# Reshaping a nanobody against an NAD(P)H-hydrate epimerase

The starting design is a 126-residue nanobody that sits against a mostly helical face of NAD(P)H-hydrate epimerase from Anaerococcus prevotii. Every structure and binding outcome here is computed from a model, not measured.

The target sequence: MLVVDSKTMKKIDQYAIDVLKVPSICLVERAALAVIKNINLEKRTSFAIVVGVGNNGADGLAIARNLLAMGKYVEIYIVGDLTKQSQDFKLNLDSCKRLTDKIFEPKSIEDLAIMERNLEEVSTIIDAIFGTGLNRTVGGMQSYMISLINRTMKYTISVDIPSGLDGDSGRNWGEVVDSDLIISMQIMKRGVYEKSHFKDKCIVEDIGIPQKAIRAIL

The starting binder: QVQLVESGGGLVQPGGSLRLSCAASGFSFSDGRIKAMGWFRQAPGQGLEAVAAILLKRGKTYYADSVKGRFTISRDNSKNTLYLQMNSLRAEDTAVYYCAASRLLIIFYVEAVSYWGQGTLVTVSS

Predicted structure:
Amino acid sequence: MLVVDSKTMKKIDQYAIDVLKVPSICLVERAALAVIKNINLEKRTSFAIVVGVGNNGADGLAIARNLLAMGKYVEIYIVGDLTKQSQDFKLNLDSCKRLTDKIFEPKSIEDLAIMERNLEEVSTIIDAIFGTGLNRTVGGMQSYMISLINRTMKYTISVDIPSGLDGDSGRNWGEVVDSDLIISMQIMKRGVYEKSHFKDKCIVEDIGIPQKAIRAIL
Amino acid sequence: QVQLVESGGGLVQPGGSLRLSCAASGFSFSDGRIKAMGWFRQAPGQGLEAVAAILLKRGKTYYADSVKGRFTISRDNSKNTLYLQMNSLRAEDTAVYYCAASRLLIIFYVEAVSYWGQGTLVTVSS
Repeated sequence: MLVVDSKTMKKIDQYAIDVLKVPSICLVERAALAVIKNINLEKRTSFAIVVGVGNNGADGLAIARNLLAMGKYVEIYIVGDLTKQSQDFKLNLDSCKRLTDKIFEPKSIEDLAIMERNLEEVSTIIDAIFGTGLNRTVGGMQSYMISLINRTMKYTISVDIPSGLDGDSGRNWGEVVDSDLIISMQIMKRGVYEKSHFKDKCIVEDIGIPQKAIRAIL
Repeated sequence: QVQLVESGGGLVQPGGSLRLSCAASGFSFSDGRIKAMGWFRQAPGQGLEAVAAILLKRGKTYYADSVKGRFTISRDNSKNTLYLQMNSLRAEDTAVYYCAASRLLIIFYVEAVSYWGQGTLVTVSS
């Protein structure tokens, strides 16, 4: 089984995009479909998608867009500075805005009280707050949302890596999402591999990174 | 009207034990209005520190690293009372202990606390 650190995974991604000309939005879409493939949609029909503004959040918004297209109930919760959003994030956010008005940016404890009530009514939470590259203690609103997800005890699927976990060492940077399922994109991340409780809940999915990119870097 | 009344504080020697109680009124532990309860403490000249919390519906408990293994939070739904069993007490455990209740699951953050008790003093001293 292949396992990579964050630096190596970034090189593989960049090679696929820059050298092999795989459009990044195609990788985002494949990642979203890979997560959805692992959801029992007959049983799980209502979703809260919690996204940061980085690449993991772009995957989360693509998941939300696809679930909305399938007629599922979806709420989207954004944490972070939207002026720093990626183009892939922006494209999927713009589309989500045309599909639903249930897109929220909690900024206060009062907003979190509303979010908590809403979370009690969904069957499934999608964690897309942080991916690989986390290297400092999580604080502020991101910390509150991770804590809230865990305290609801709702079935939680993490995109790529549980938010709050170090992608390389498996070190906790504060509270970590207590995921029931982890869908790692293309290659398992070392931080997940190093923690048996997360490793046992991890499925690695092909998102269309060509083997040529993997072989070039590994 | 939600009220929280702490009791069980006092003077104890290092290595000793105390059990704090928090009698709650104005809600039931089972009615879903309050989602979490816990204990905070404030040592002289220090800020508030979260000590332990319990989610009332499912009974899941959480502890600060400084007290893990020594303190046990529990509750008795029939008496509407929260407890903190404090064992192996140390001088640094000296503080006023506050019972806290939250309408939110994230009680470990002071900002999320909805109701406070008046506090009970615990002094650990030779």

Numbering runs sequentially along each chain, without an antibody scheme. The binder's CDR3 loop supplies most of the interface: Leu104, Leu105, Ile106, Tyr109 and Glu111 cover a patch that includes target Ile109, Glu116, Tyr144 and Leu148. Beside it, CDR2 leans on target Arg151 and Met153. Each variant is built from the current lead and compared with it.

## p.Leu105Asp

Could p.Leu105Asp weaken the interaction with the target? Yes, it is predicted to. Binder Leu105 rests against target Glu116, Arg151 and Thr152, and its backbone hydrogen-bonds to Glu116. With aspartate, the model finds no reliable placement, plausibly because a negative charge replaces a nonpolar group beside that glutamate. The starting design stays.

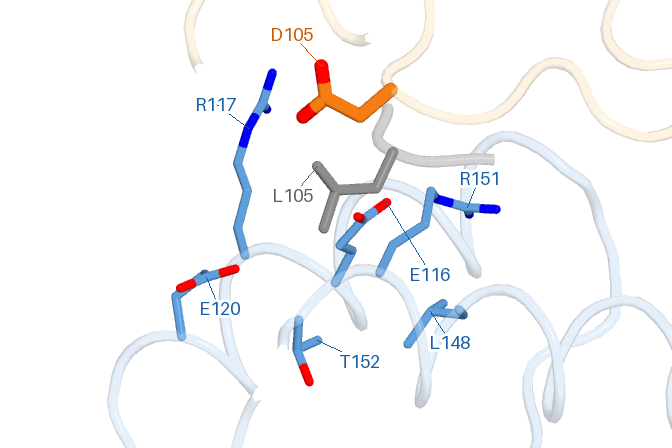
The p.Leu105Asp site, with the old side chain gray, the new one orange and target residues, including Glu116, Arg151 and Thr152, blue. The close-ups each come from a single predicted structure, whose polar contacts are dashed; the text goes by what most predictions agree on, which may be fewer bonds.

## p.Arg58Ser/p.Phe108Met/p.Tyr109His

Is it true that p.Arg58Ser/p.Phe108Met/p.Tyr109His would impair recognition? True, the prediction is weaker binding. In the current lead, Arg58 touches target Met153, Phe108 has no lasting partner, and Tyr109 hydrogen-bonds to target Ser143 while lying against Tyr144 and Ser147. The variant's pose is too uncertain to show which replacement hurts, and none is kept.

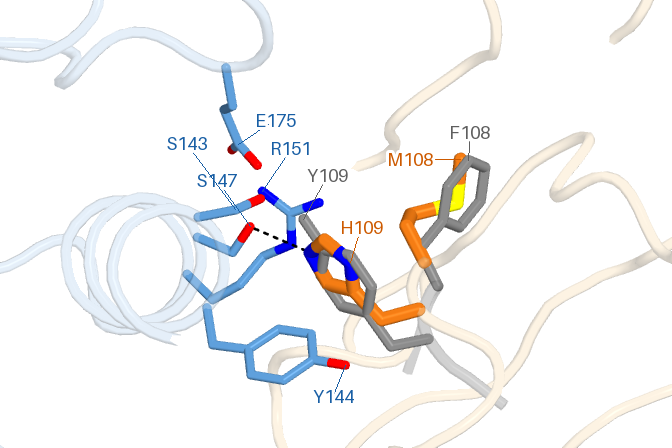
Replacements p.Tyr109His and p.Phe108Met near target Ser143, Tyr144, Ser147 and Arg151.

## p.Lys35Asn

Does the p.Lys35Asn variant bind more tightly than the current lead? Yes, it is expected to. Lys35, in the binder's CDR1, only grazes target Glu116, whereas asparagine hydrogen-bonds to it. Binder Ile106 also gains contact with target Tyr144. A well-placed neutral amide seems more useful here than a loosely engaged charge. This variant becomes the current lead.

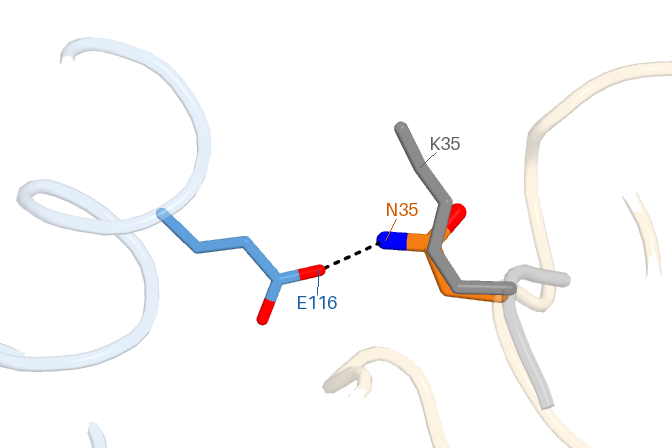
Replacement p.Lys35Asn beside target Glu116.

## p.Gly32Arg/p.Lys57Arg/p.Leu105Ile

Does p.Gly32Arg/p.Lys57Arg/p.Leu105Ile affect binding? It doesn't appear to: predicted binding stays about the same. Binder positions 32 and 57 previously lack steady partners; now Arg32 brushes target Glu120 and Arg57 forms a salt bridge with it. Binder Ile105 keeps leucine's contacts and adds target Leu148, while binder Leu104 reaches target Ile109 and Leu112.

Losses may offset these gains. Binder Asn35 loses its hydrogen bond, and binder Arg58 trades a salt bridge to target Glu120 and contact with Met153 for a hydrogen bond to the target's Arg151 backbone. The current lead is unchanged.

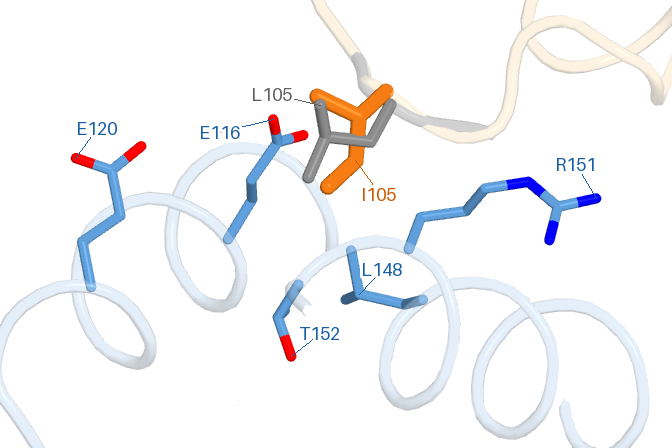
Replacement p.Leu105Ile among target Glu116, Leu148, Arg151 and Thr152.

## p.Asn35Arg/p.Tyr109Phe/p.Val110Pro

Could p.Asn35Arg/p.Tyr109Phe/p.Val110Pro weaken the interaction? Unlikely; the model predicts a stronger one. Where binder Asn35 offers a hydrogen bond, Arg35 forms salt bridges with target Glu116 and Glu120, despite the nearby positive charge of target Arg117. Binder Phe109 covers the same residues as the tyrosine, and position 110 still has no steady contact.

Arginine's long reach and broad charged tip may explain the gain, though the replacements are not separated. The variant becomes the current lead even though its Arg58 loses polar links to target Glu120 and Thr152, and its Leu104 leaves target Glu116.

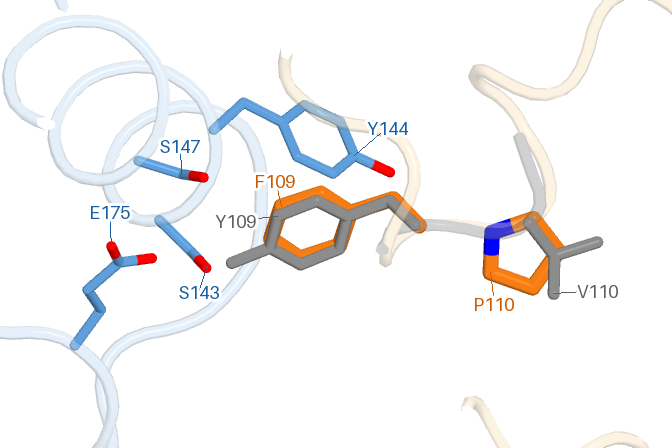
Replacements p.Tyr109Phe and p.Val110Pro with target Ser143, Tyr144, Ser147 and Glu175.

## p.Arg33Glu/p.Arg35Lys/p.Arg103Asp

Would p.Arg33Glu/p.Arg35Lys/p.Arg103Asp impair recognition? Yes, predicted binding is far weaker. Binder Lys35 keeps the salt bridge to target Glu116 but not to Glu120. Binder position 33 stays unengaged, while Asp103 skims target Glu116 as the arginine does, now with a potentially repulsive charge. Other contacts shift, with binder Leu55 and Lys60 releasing target Arg151 and Met153 respectively. Poorer charge matching is a plausible cause, and the variant is dropped.

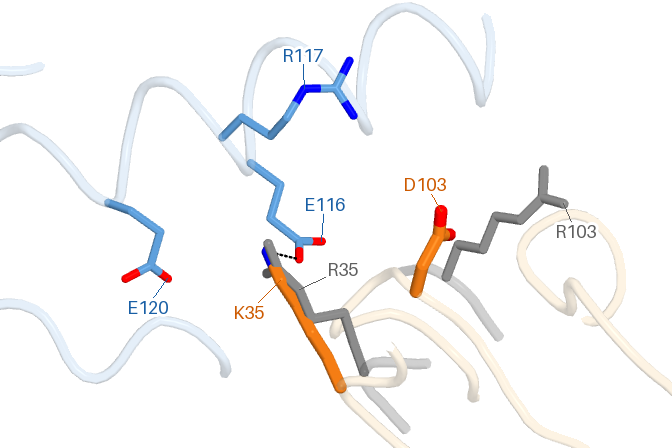
Replacements p.Arg35Lys and p.Arg103Asp near target Glu116, Arg117 and Glu120.

## p.Arg58Ser/p.Arg103Lys/p.Phe108Met

Does the p.Arg58Ser/p.Arg103Lys/p.Phe108Met variant bind more tightly? No; modelled binding is weaker. Binder Arg58 lies against target Met153, which the short serine hardly reaches. Binder Lys103 remains marginal at target Glu116, and binder Met108 picks up only a faint contact with target Arg151. Reduced cover of Met153 may outweigh new contacts elsewhere, such as binder Glu111 against target Tyr144. The current lead stands.

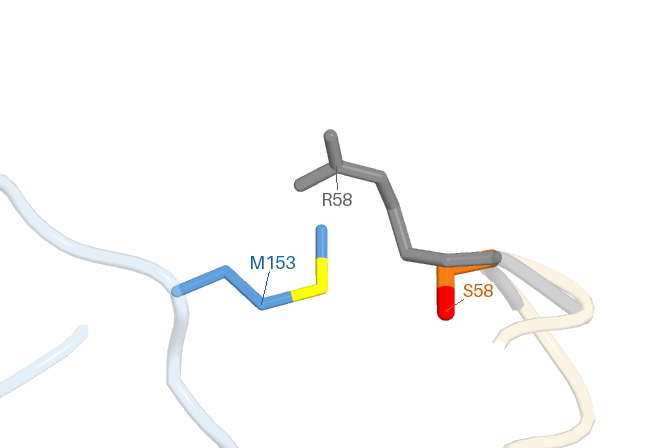
Replacement p.Arg58Ser beside target Met153.

## p.Phe109Tyr/p.Pro110Val/p.Ser114Asn

Does p.Phe109Tyr/p.Pro110Val/p.Ser114Asn change how well the binder holds on? It seems to: predicted binding weakens slightly. Binder Tyr109 keeps the ring's contacts and adds a hydrogen bond to the backbone of target Ser143, and binder Leu104 regains target Glu116. Binder positions 110 and 114 have no steady partners before or after. These contacts don't explain the dip, and the variant is set aside.

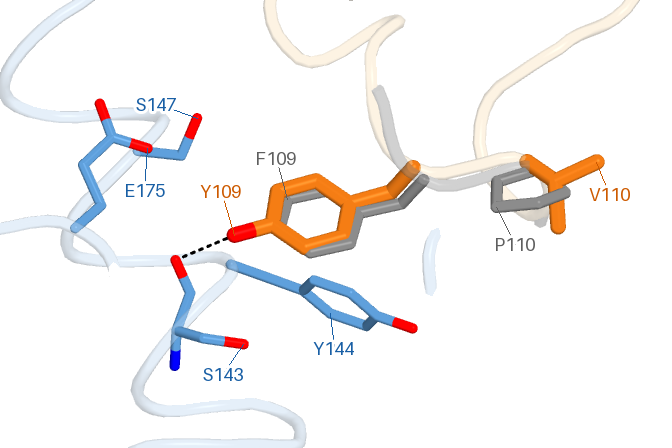
Replacements p.Phe109Tyr and p.Pro110Val with target Ser143, Tyr144, Ser147 and Glu175.

## p.Ser30Thr/p.Arg58Ser/p.Phe109His

Might p.Ser30Thr/p.Arg58Ser/p.Phe109His weaken the interaction? Yes, the predicted loss is large. Binder Ser30 has no regular contact, but Arg58 covers target Met153 and binder Phe109 lies along target Ser143, Tyr144 and Ser147. The variant cannot be placed reliably and is discarded. Serine and histidine may offer too little nonpolar surface, though their effects cannot be told apart.

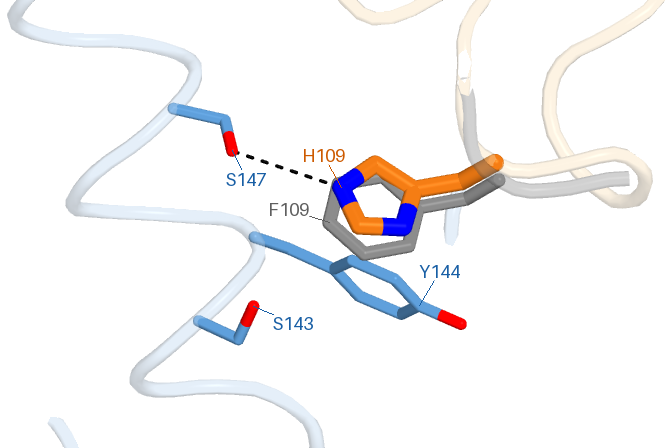
Replacement p.Phe109His by target Ser143, Tyr144 and Ser147.

## p.Tyr62Trp/p.Leu104Tyr/p.Phe109Ile

Is recognition impaired by p.Tyr62Trp/p.Leu104Tyr/p.Phe109Ile? Yes, severely, according to the prediction. In the current lead, Tyr62 meets target Arg151, Leu104 meets target Ala113, and Phe109 rests by target Tyr144. No trustworthy pose emerges for the variant. Bulkier rings at binder positions 62 and 104 may crowd the interface, and a branched side chain at 109 may substitute poorly for a flat ring. Nothing is carried forward.

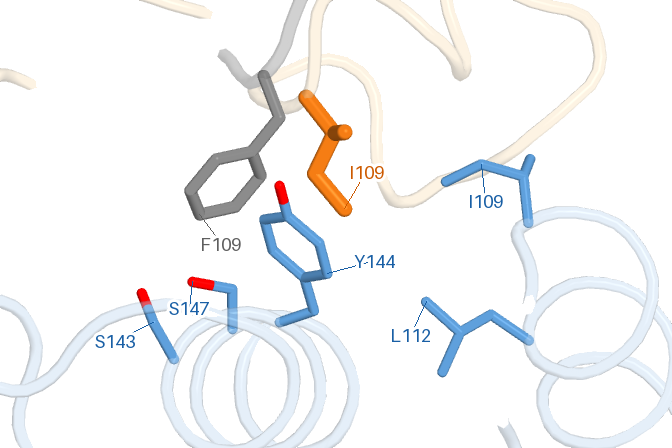
Binder replacement p.Phe109Ile with target Ile109, Leu112, Ser143, Tyr144 and Ser147.

## p.Leu55Trp/p.Leu104Lys/p.Ile106Ser

Does p.Leu55Trp/p.Leu104Lys/p.Ile106Ser give a tighter binder? No; binding is computed to be much weaker. Binder Leu55 touches target Arg151, binder Leu104 touches target Ala113, and binder Ile106 nestles among target Tyr144, Ser147 and Leu148. The variant has no dependable pose. Lysine and serine probably spoil the hydrophobic face of CDR3, and the large tryptophan may contribute too. The current lead is retained.

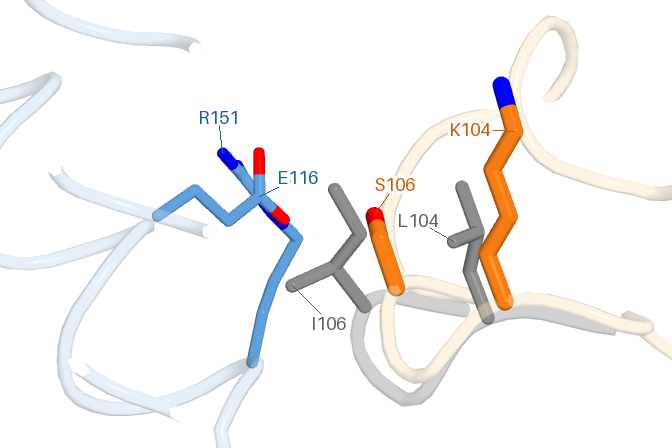
Replacements p.Ile106Ser and p.Leu104Lys with target Glu116 and Arg151, the old binder overlaid on the new pose.

## p.Arg33Asp/p.Leu105Ile/p.Glu111Val

Does p.Arg33Asp/p.Leu105Ile/p.Glu111Val make a difference to binding? It seems to: predicted binding improves greatly. Binder Ile105 retains leucine's contacts and adds target Leu148 and a backbone hydrogen bond to target Arg151. Binder Val111 stays against target Ile109 and swaps glutamate's hydrogen bond to target Tyr144 for nonpolar contact. Binder position 33, previously free, now brushes target Arg117. Meanwhile, binder Leu104 spreads onto target Ile109, Leu112 and Glu116, although binder Leu55 leaves target Arg151.

Better hydrophobic coverage is a reasonable explanation. Isoleucine cannot take sole credit, since it also appears in an earlier variant with no net gain. All three replacements enter the current lead.

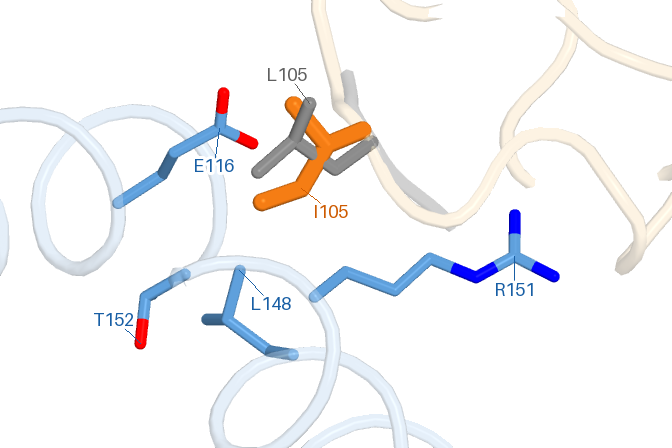
Replacement p.Leu105Ile with target Glu116, Leu148, Arg151 and Thr152.

## p.Arg35Lys/p.Ile105Leu/p.Phe109Tyr

Could p.Arg35Lys/p.Ile105Leu/p.Phe109Tyr loosen the interaction? Yes, it is predicted to weaken sharply. Binder Lys35 loses arginine's salt bridges to target Glu116 and Glu120. Binder Leu105 gives up target Leu148 and the hydrogen bond to Arg151, and binder Tyr109 loses target Ser143 and Glu175. The binder's Leu104 and Ile106 also shed contacts. Even conservative replacements can apparently undo a close fit when combined, and these are not kept.

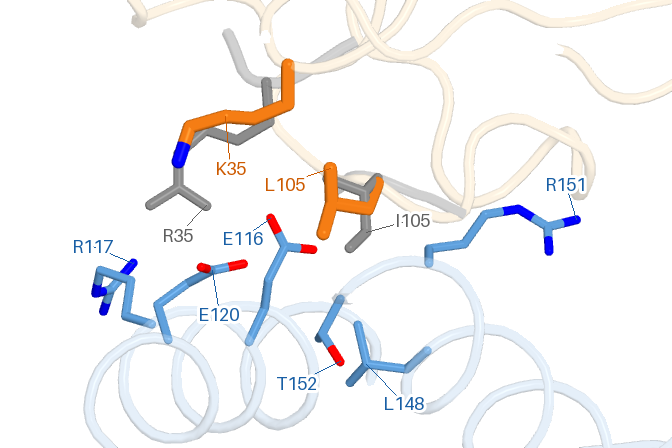
Replacements p.Ile105Leu and p.Arg35Lys near target Glu116, Glu120, Leu148 and Arg151.

## p.Arg103Tyr

Is it true that p.Arg103Tyr would impair recognition? Not true; predicted recognition stays about steady. Either side chain at binder position 103 only skirts target Glu116 and Arg117, so this exchange probably has little to disturb. The current lead keeps its arginine.

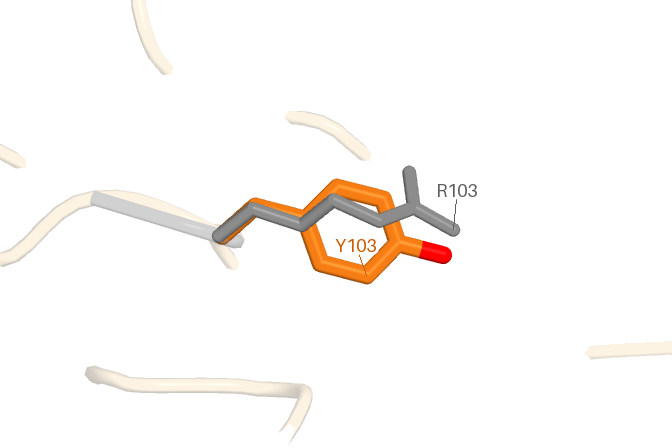
Replacement p.Arg103Tyr, with no target residue close enough to draw.

## What this target wants from a binder

The best design overall carries p.Arg33Asp/p.Lys35Arg/p.Leu105Ile/p.Tyr109Phe/p.Val110Pro/p.Glu111Val relative to the start. It is predicted to bind far better, with a confidently modelled interface.

The final binder: QVQLVESGGGLVQPGGSLRLSCAASGFSFSDGDIRAMGWFRQAPGQGLEAVAAILLKRGKTYYADSVKGRFTISRDNSKNTLYLQMNSLRAEDTAVYYCAASRLIIIFFPVAVSYWGQGTLVTVSS

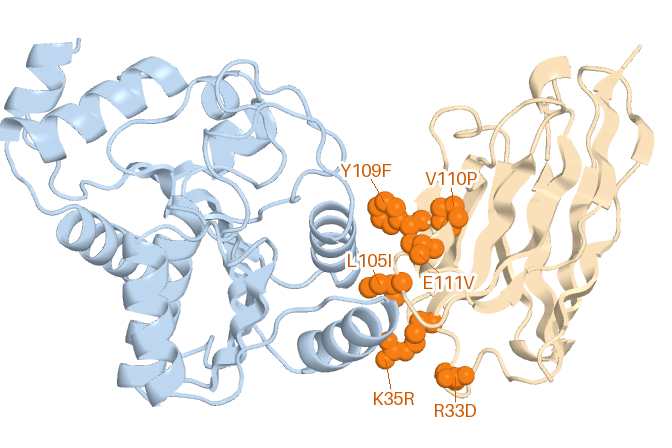
The final complex, with the target pale blue, the binder pale orange and side chains that differ from the start as orange spheres.

The predictions favor a hydrophobic CDR3 face, with binder Leu104, Ile105, Ile106, Phe109 and Val111 covering target Ile109, Leu112, Tyr144 and Leu148. Backbone hydrogen bonds tie binder position 105 to target Glu116 and Arg151. Alongside, they favor arginine at binder position 35 to span target Glu116 and Glu120. In CDR2, the long Arg58 and Lys60 cover target Met153, and the binder's aromatic Tyr62 meets target Arg151.

The clearest thing to avoid is aspartate at binder position 105. Judging from combined replacements, the predictions also disfavor lysine at 35, serine at 58, histidine or isoleucine at 109, and making 104 or 106 more polar.